# Mutating a minibinder against a copper-binding protein

The target is a four-helix bundle copper-binding protein from Bacillales.

Target sequence: MNGHLEEVYEALEDCLRACNQCYEACLNEEDPAHMRDCIRSDRECADMCEMAMKAVLTNSPNMKEILRLCGEISRSCGEECESHKHDHCQACAESCRTCSELCLAYAN

Starting binder: MSEEEMREALLEYLRSDEFKKRYKTDIDPEEFADAFIAFFKEHYSEEAMQEFLYRNFGIKEES

The two are predicted to dock like this:
Amino acid sequence: MNGHLEEVYEALEDCLRACNQCYEACLNEEDPAHMRDCIRSDRECADMCEMAMKAVLTNSPNMKEILRLCGEISRSCGEECESHKHDHCQACAESCRTCSELCLAYAN
Amino acid sequence: MSEEEMREALLEYLRSDEFKKRYKTDIDPEEFADAFIAFFKEHYSEEAMQEFLYRNFGIKEES
């Protein structure tokens, strides 16, 4: 795995971790219903990151298209999380932004 | 759902206003759908593909 792709993989891994952590933290909020959109985005982004990590590790012939969608989904998740002031949302937003930038830079 | 039915449902979702508004992207729906189906066939069962489509895109088999 080349250095650029290694950075992509590490960003995917960090994003997967952050999205799962944010997902759980949102469910434990006083008003989880208020966090519904963030919870949905976290789950979707985590699922995409996991799929993209497998695409990278297996050197899939479909890697670039998978990474392109992952970049778009993580961008959307980052925007949703950034709109919330909780520390776990802000941390997730940062990881999603980095992941989106690296995925799209590699795929485009 | 058959593979072809899943592909058509995915294409319909990727072309929908819901997808475009949610993700603000201009990905090529046919190019991604083909890549997604090929990737899932390579690594996963049809059941896992159907579950992923349901969980993430709301695509489910009509009863």

Each effect below rests on a computed assessment of a predicted structure; nothing is measured.

## Variant 1

What do T25N, A35G, I37V and E46I do to the starting binder, our first template?

Prediction: The modelled interaction gets weaker. Asn25, in a binder loop, still touches target Glu72 but lacks the hydrogen bond of Thr25. Gly35 gives up the methyl group that rests against target Asn62 and Glu65, and may also loosen binder helix 3. Positions 37 and 46 make no lasting contact.

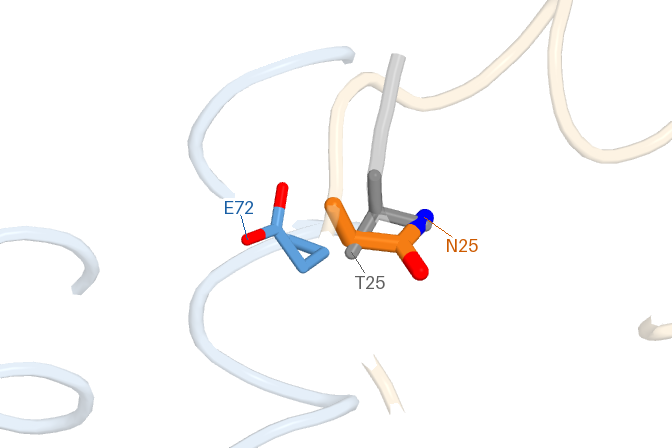
T25N beside target Glu72, with the old side chain gray, the new one orange and target residues blue. Throughout, dashed lines are the polar contacts of just the one model drawn; the text counts only contacts that most of the models share.

## Variant 2

How does the template respond to F36M with N56Y?

Prediction: The variant ranks worse. Binder residue 36 switches from target Met51 to Leu69. In helix 4, Asn56 touches target Glu44 and hydrogen-bonds to Asp47, whereas Tyr56 here finds no stable partner. Binder Phe19, Ile27 and Arg55 also lose contacts, suggesting a wider disturbance.

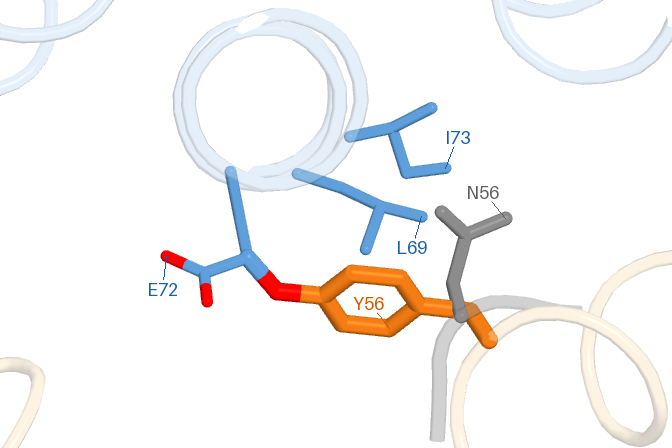
N56Y with target Leu69, Glu72 and Ile73, the old binder overlaid on the new pose.

## Variant 3

What if N56Y comes with E30K instead?

Prediction: Predicted binding is weaker. This time Tyr56 keeps the asparagine's contacts with target Glu44 and Asp47, and position 30 stays off the interface. However, binder Arg22 and Tyr23 lose hydrogen bonds to target Ser76 and Glu44, respectively, which may explain the decline.

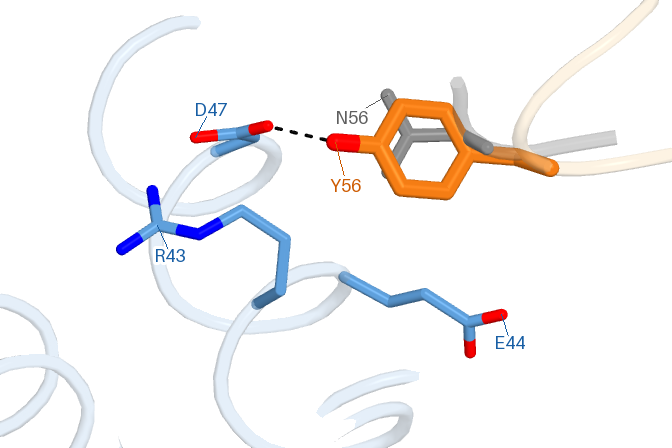
N56Y near target Arg43, Glu44 and Asp47.

## Variant 4

How do the longer side chains of T25R and A35Q fare?

Prediction: The pair is predicted to impair binding. Arg25 forms a salt bridge with target Glu72, but the nearby positive charge of target Arg75 may offset it. Gln35 keeps the alanine's partners, while binder Tyr23 loses its hydrogen bond to target Glu44.

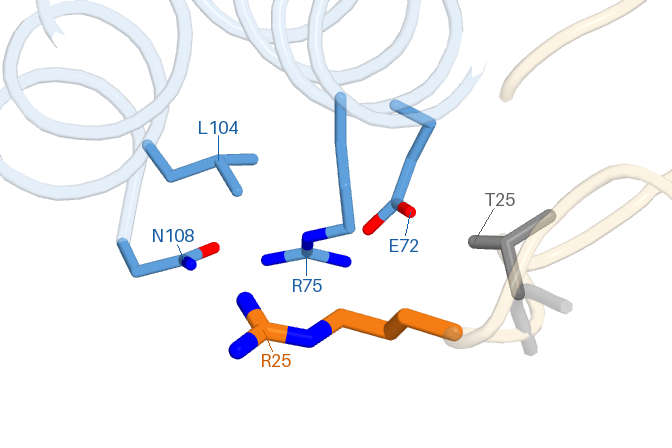
T25R with target Glu72, Arg75, Leu104 and Asn108.

## Variant 5

What follows from combining T25S, E31L, E46L and N56Y?

Prediction: The modelled interaction gets stronger, and this variant becomes the template. Leu31 stays against target Glu65 while removing a close pairing of negative charges. Ser25 has a backbone hydrogen bond with target Glu72, Tyr56 retains the bond to target Asp47, and Leu46 has no lasting contact.

Binder Phe36 and Phe57 now meet target Leu69 in place of binder Phe19, and binder Tyr44 reaches target Met51. Less repulsion and better packing are plausible causes, but no single mutation can take the credit.

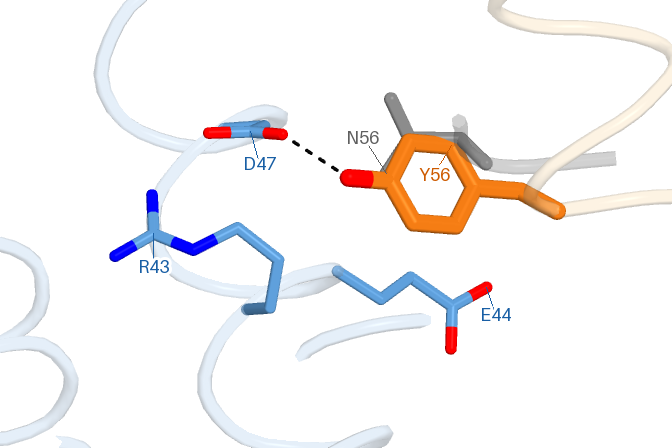
N56Y alongside target Arg43, Glu44 and Asp47.

## Variant 6

Where do Y23K, S25N, F40M and F57Y take the new template?

Prediction: It ranks far worse, and the binder sits differently. Tyr23 hydrogen-bonds to target Glu44 and lies against Glu72 and Ile73; Lys23 instead meets target Arg68 and Asn108. Asn25 moves to target Lys64, and Met40 leaves target Met51. A new hydrogen bond from Tyr57 to target Glu65 apparently cannot compensate.

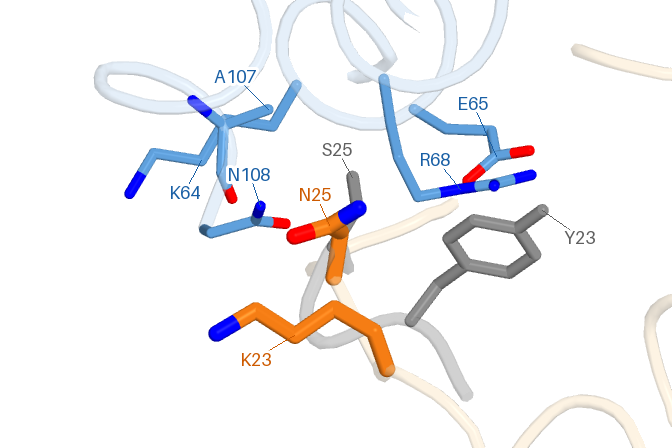
Y23K and S25N with target Lys64, Arg68 and Asn108, the old binder overlaid on the new pose.

## Variant 7

What happens when F36T and F52V replace two aromatic rings?

Prediction: The change is predicted to be deleterious. Thr36 loses target Leu69 and only grazes Ile66, while Val52 no longer reaches target Met48 and Met51. These short side chains probably leave the hydrophobic surface less well covered.

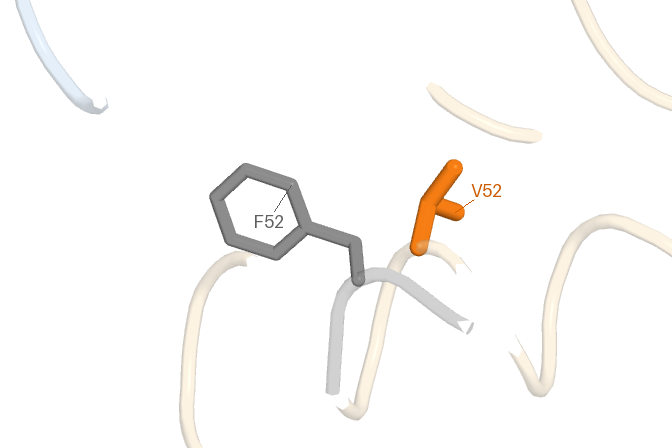
F52V, the old binder overlaid on the new pose, with no target residue near enough to draw.

## Variant 8

Which way do K24Q and L31N move the ranking?

Prediction: It stays about level, and the template is kept. Gln24 preserves the backbone hydrogen bond with target Glu72 and the contact with Arg75, so neither seems to require lysine. Asn31 only brushes target Glu65, suggesting that the packing of Leu31 contributes little.

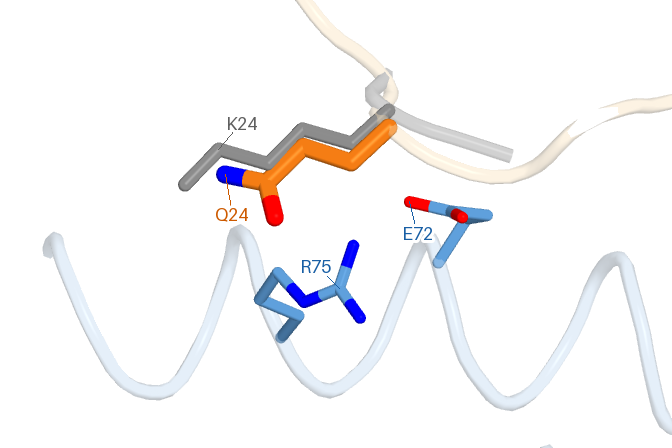
K24Q beside target Glu72 and Arg75.

## Variant 9

What is the joint effect of R22A, F32L, Y56G and F57W?

Prediction: Predicted binding is far weaker. The binder cannot be placed reliably, so its new contacts are unknown. Ala22 cannot form the arginine's salt bridge with target Glu44, and Gly56 has no side chain to offer target Asp47. Either loss could matter, as could the two mutations facing target Leu69.

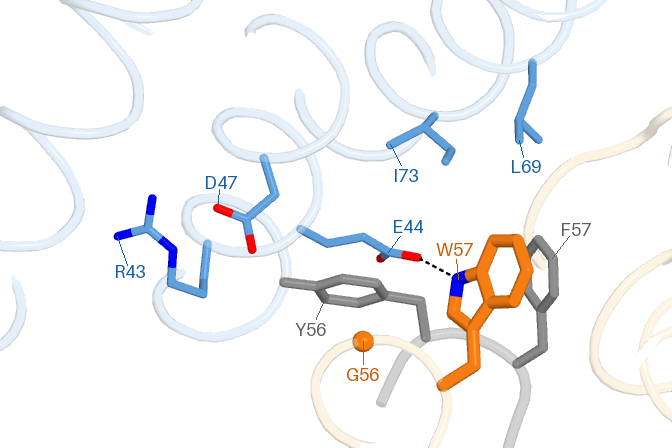
Y56G and F57W with target Arg43, Glu44, Asp47, Leu69 and Ile73.

## Variant 10

How about R55L and F57D, both in binder helix 4?

Prediction: The variant ranks much worse, with no dependable binding arrangement. Arg55 has no stable partner in the template, whereas Phe57 leans on target Leu69. A carboxylate beside that leucine is probably costly, though the pair does not isolate it.

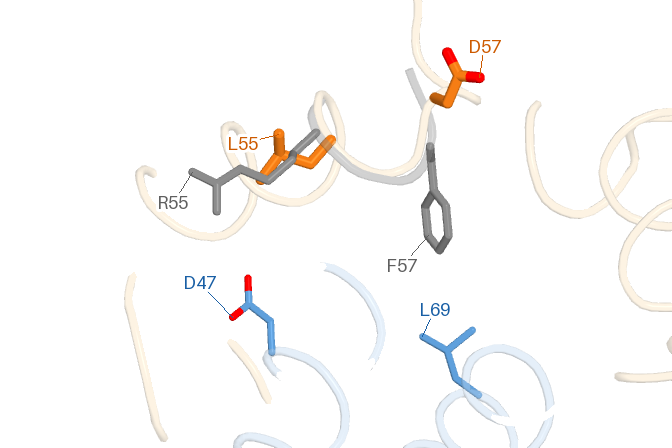
F57D and R55L with target Asp47 and Leu69, the variant overlaid on the template's pose.

## Variant 11

What do H43S and Y44V do in binder helix 3?

Prediction: They are predicted to impair binding. His43 lies against target Lys54 and hydrogen-bonds to Thr58; Ser43 has only a backbone hydrogen bond with that lysine. Val44 loses target Met51 and scarcely reaches Lys54. The rings seem to span a gap that the smaller residues cannot.

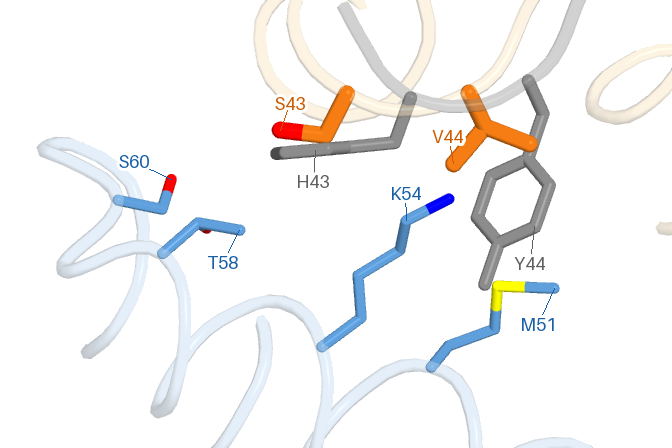
H43S and Y44V with target Met51, Lys54, Thr58 and Ser60.

## Variant 12

What should we expect from Y23K, K24Y, Y44M and Y56H?

Prediction: The modelled interaction gets much weaker, and the binder's placement is uncertain. Three tyrosines disappear together, which in the template cover target Ile73 and Met51 and hydrogen-bond to Glu44 and Asp47. Their loss is a likely cause, but individual effects cannot be separated.

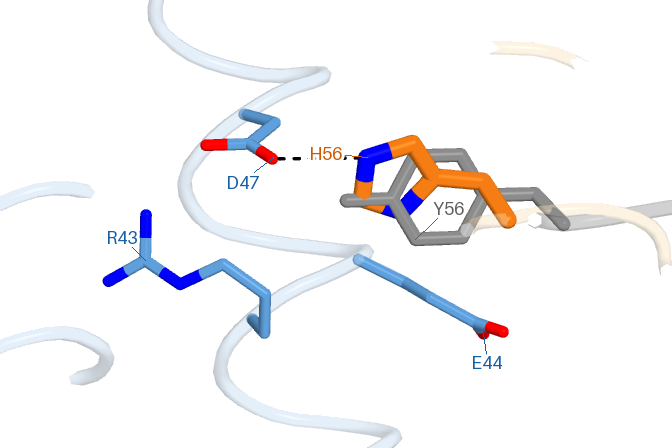
Y56H near target Arg43, Glu44 and Asp47.

## Variant 13

What if S25N and A35G accompany the reversion Y56N?

Prediction: The set is predicted to be strongly deleterious. Asn25 lacks the backbone hydrogen bond with target Glu72, and Gly35 trades its packing for a backbone bond with target Asn62. Asn56 still bonds to target Asp47, but binder His43 loses its bond to target Thr58. These modest shifts do not fully explain so large a drop.

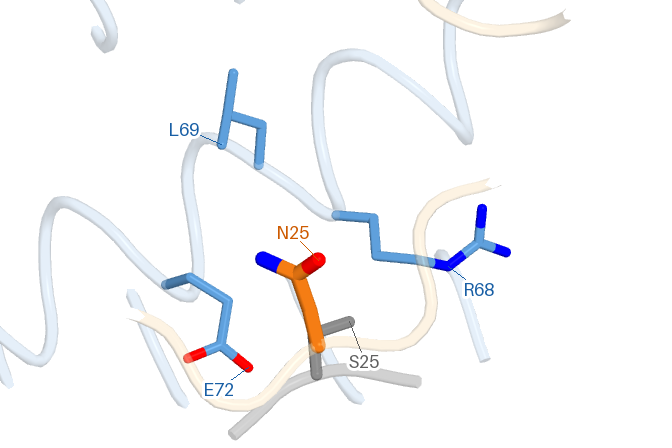
S25N with target Arg68, Leu69 and Glu72.

## Variant 14

How does the target receive the polar side chains of F32R and F40S?

Prediction: Predicted binding is much weaker. Arg32 gains salt bridges with target Glu65 and Glu72, yet it also lies against the hydrophobic Leu69. Ser40 hardly reaches target Met51. The new ion pairs probably cannot repay the lost nonpolar packing and the cost of drawing a charge out of water.

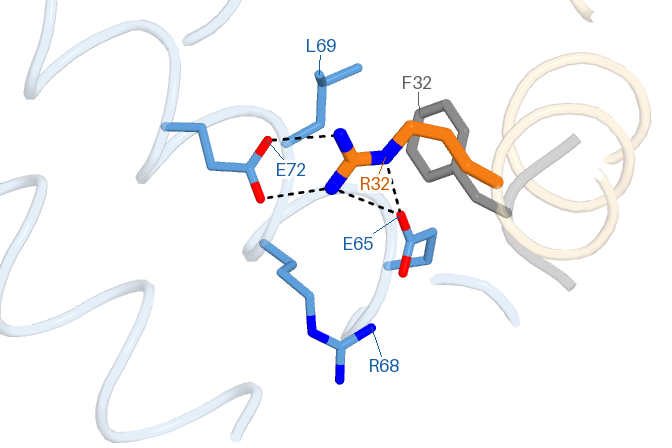
F32R among target Glu65, Arg68, Leu69 and Glu72.

## Variant 15

What comes of pairing F32S with F39L?

Prediction: The variant ranks far worse and yields no trustworthy pose. In the template, Phe39 nestles among target Met51, Ala55, Ser60 and Ile66, while Phe32 covers target Glu65 and Leu69. Leucine may underfill the first site, and serine offers little nonpolar surface to the second.

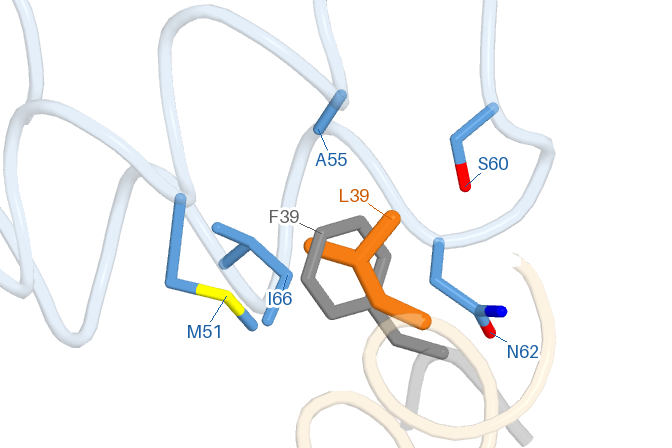
F39L with target Met51, Ala55, Ser60, Asn62 and Ile66.

## Variant 16

And F32L together with S63N?

Prediction: The pair is predicted to improve binding and is carried into the template. Leu32 keeps the contacts with target Glu65 and Leu69, while terminal residue 63 stays off the interface. Leucine may simply fit better, suggesting that this site needs no ring. The contacts alone do not explain the gain, since binder Phe52 and Phe57 both lose some packing.

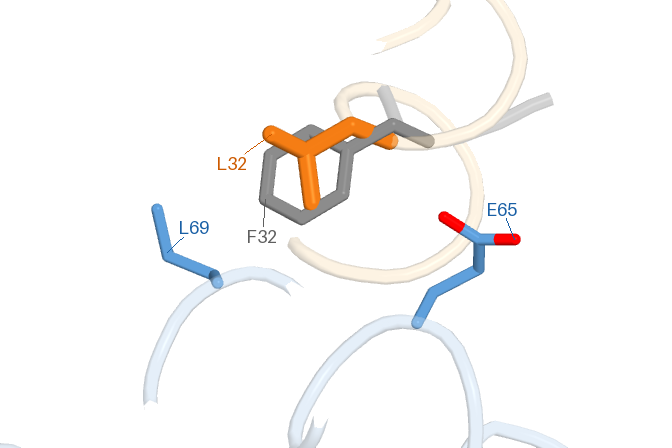
F32L against target Glu65 and Leu69.

## Variant 17

How does this template take A9K, F36M and E61D?

Prediction: The variant ranks better and becomes the template. Met36 rests on target Leu69 as Phe36 does, and positions 9 and 61 have no lasting target contact. Flexible methionine may settle more comfortably here, but the contacts show no clear cause. F36M also appears in the lower-ranked variant 2, so any benefit may depend on context.

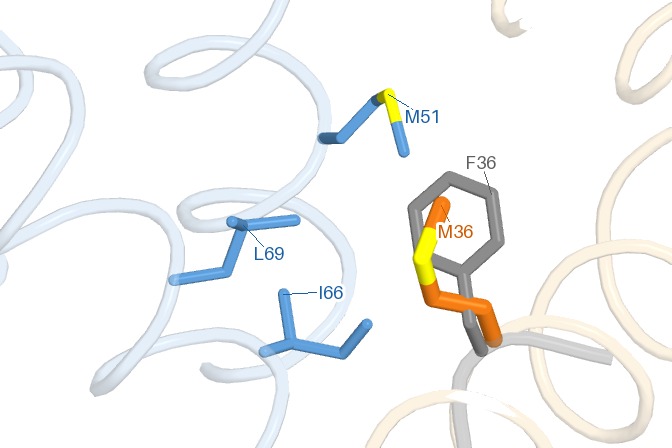
F36M with target Met51, Ile66 and Leu69.

## Variant 18

What do A38L, Y56H and F57L bring?

Prediction: The modelled interaction gets far weaker, so the template stands. His56 keeps a hydrogen bond to target Asp47 but no longer packs against it. Leu57 loses the phenylalanine's light touch on target Glu44 and Leu69, and residue 38 still only skims target Asn62. These small differences leave the size of the drop unexplained.

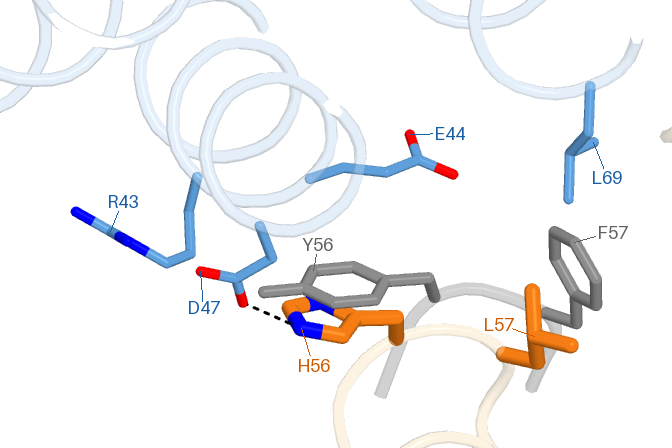
Y56H and F57L with target Arg43, Glu44, Asp47 and Leu69.

## What does this target want from a binder?

The best design is variant 17, which ranks far better than the start and has a confidently predicted interface. It carries A9K, T25S, E31L, F32L, F36M, E46L, N56Y, E61D and S63N.

Final binder: MSEEEMREKLLEYLRSDEFKKRYKSDIDPELLADAMIAFFKEHYSLEAMQEFLYRYFGIKDEN

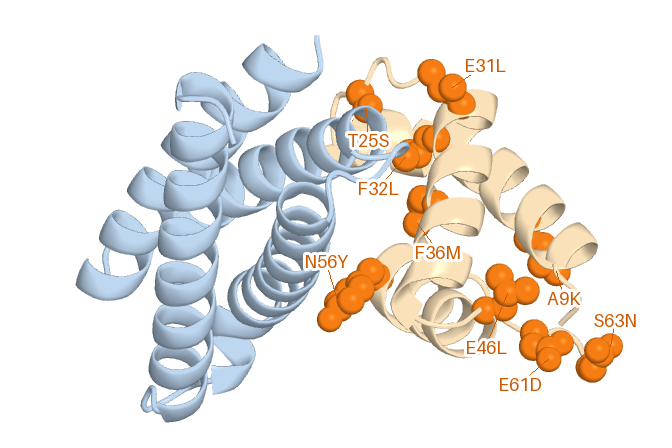
The final complex, with the target pale blue, the binder pale orange and side chains that differ from the start as orange spheres.

The predictions favor a hydrophobic center: binder Leu32 and Met36 over target Leu69, and binder Phe39, Phe40 and Phe52 around target Met51. Beside it, they favor rings at binder His43 and Tyr44, which together reach target Lys54 and Thr58.

At the polar edge, the favored design meets target Glu44 and Asp47 with binder Arg22, Tyr23 and Tyr56, combining a positive charge with rings that both pack and hydrogen-bond. Tyr56 is no guarantee, since two variants that introduce it rank worse. Serine or threonine appears to suit binder position 25, next to target Glu72, and an uncharged residue position 31, next to target Glu65.

The predictions disfavor variants with small or charged residues in the hydrophobic center, and those with Lys23, Asn25, Gly35, His56 or Asp57 in the binder. An added salt bridge does not ensure stronger predicted binding. Because every variant combines mutations, each of these preferences remains an inference.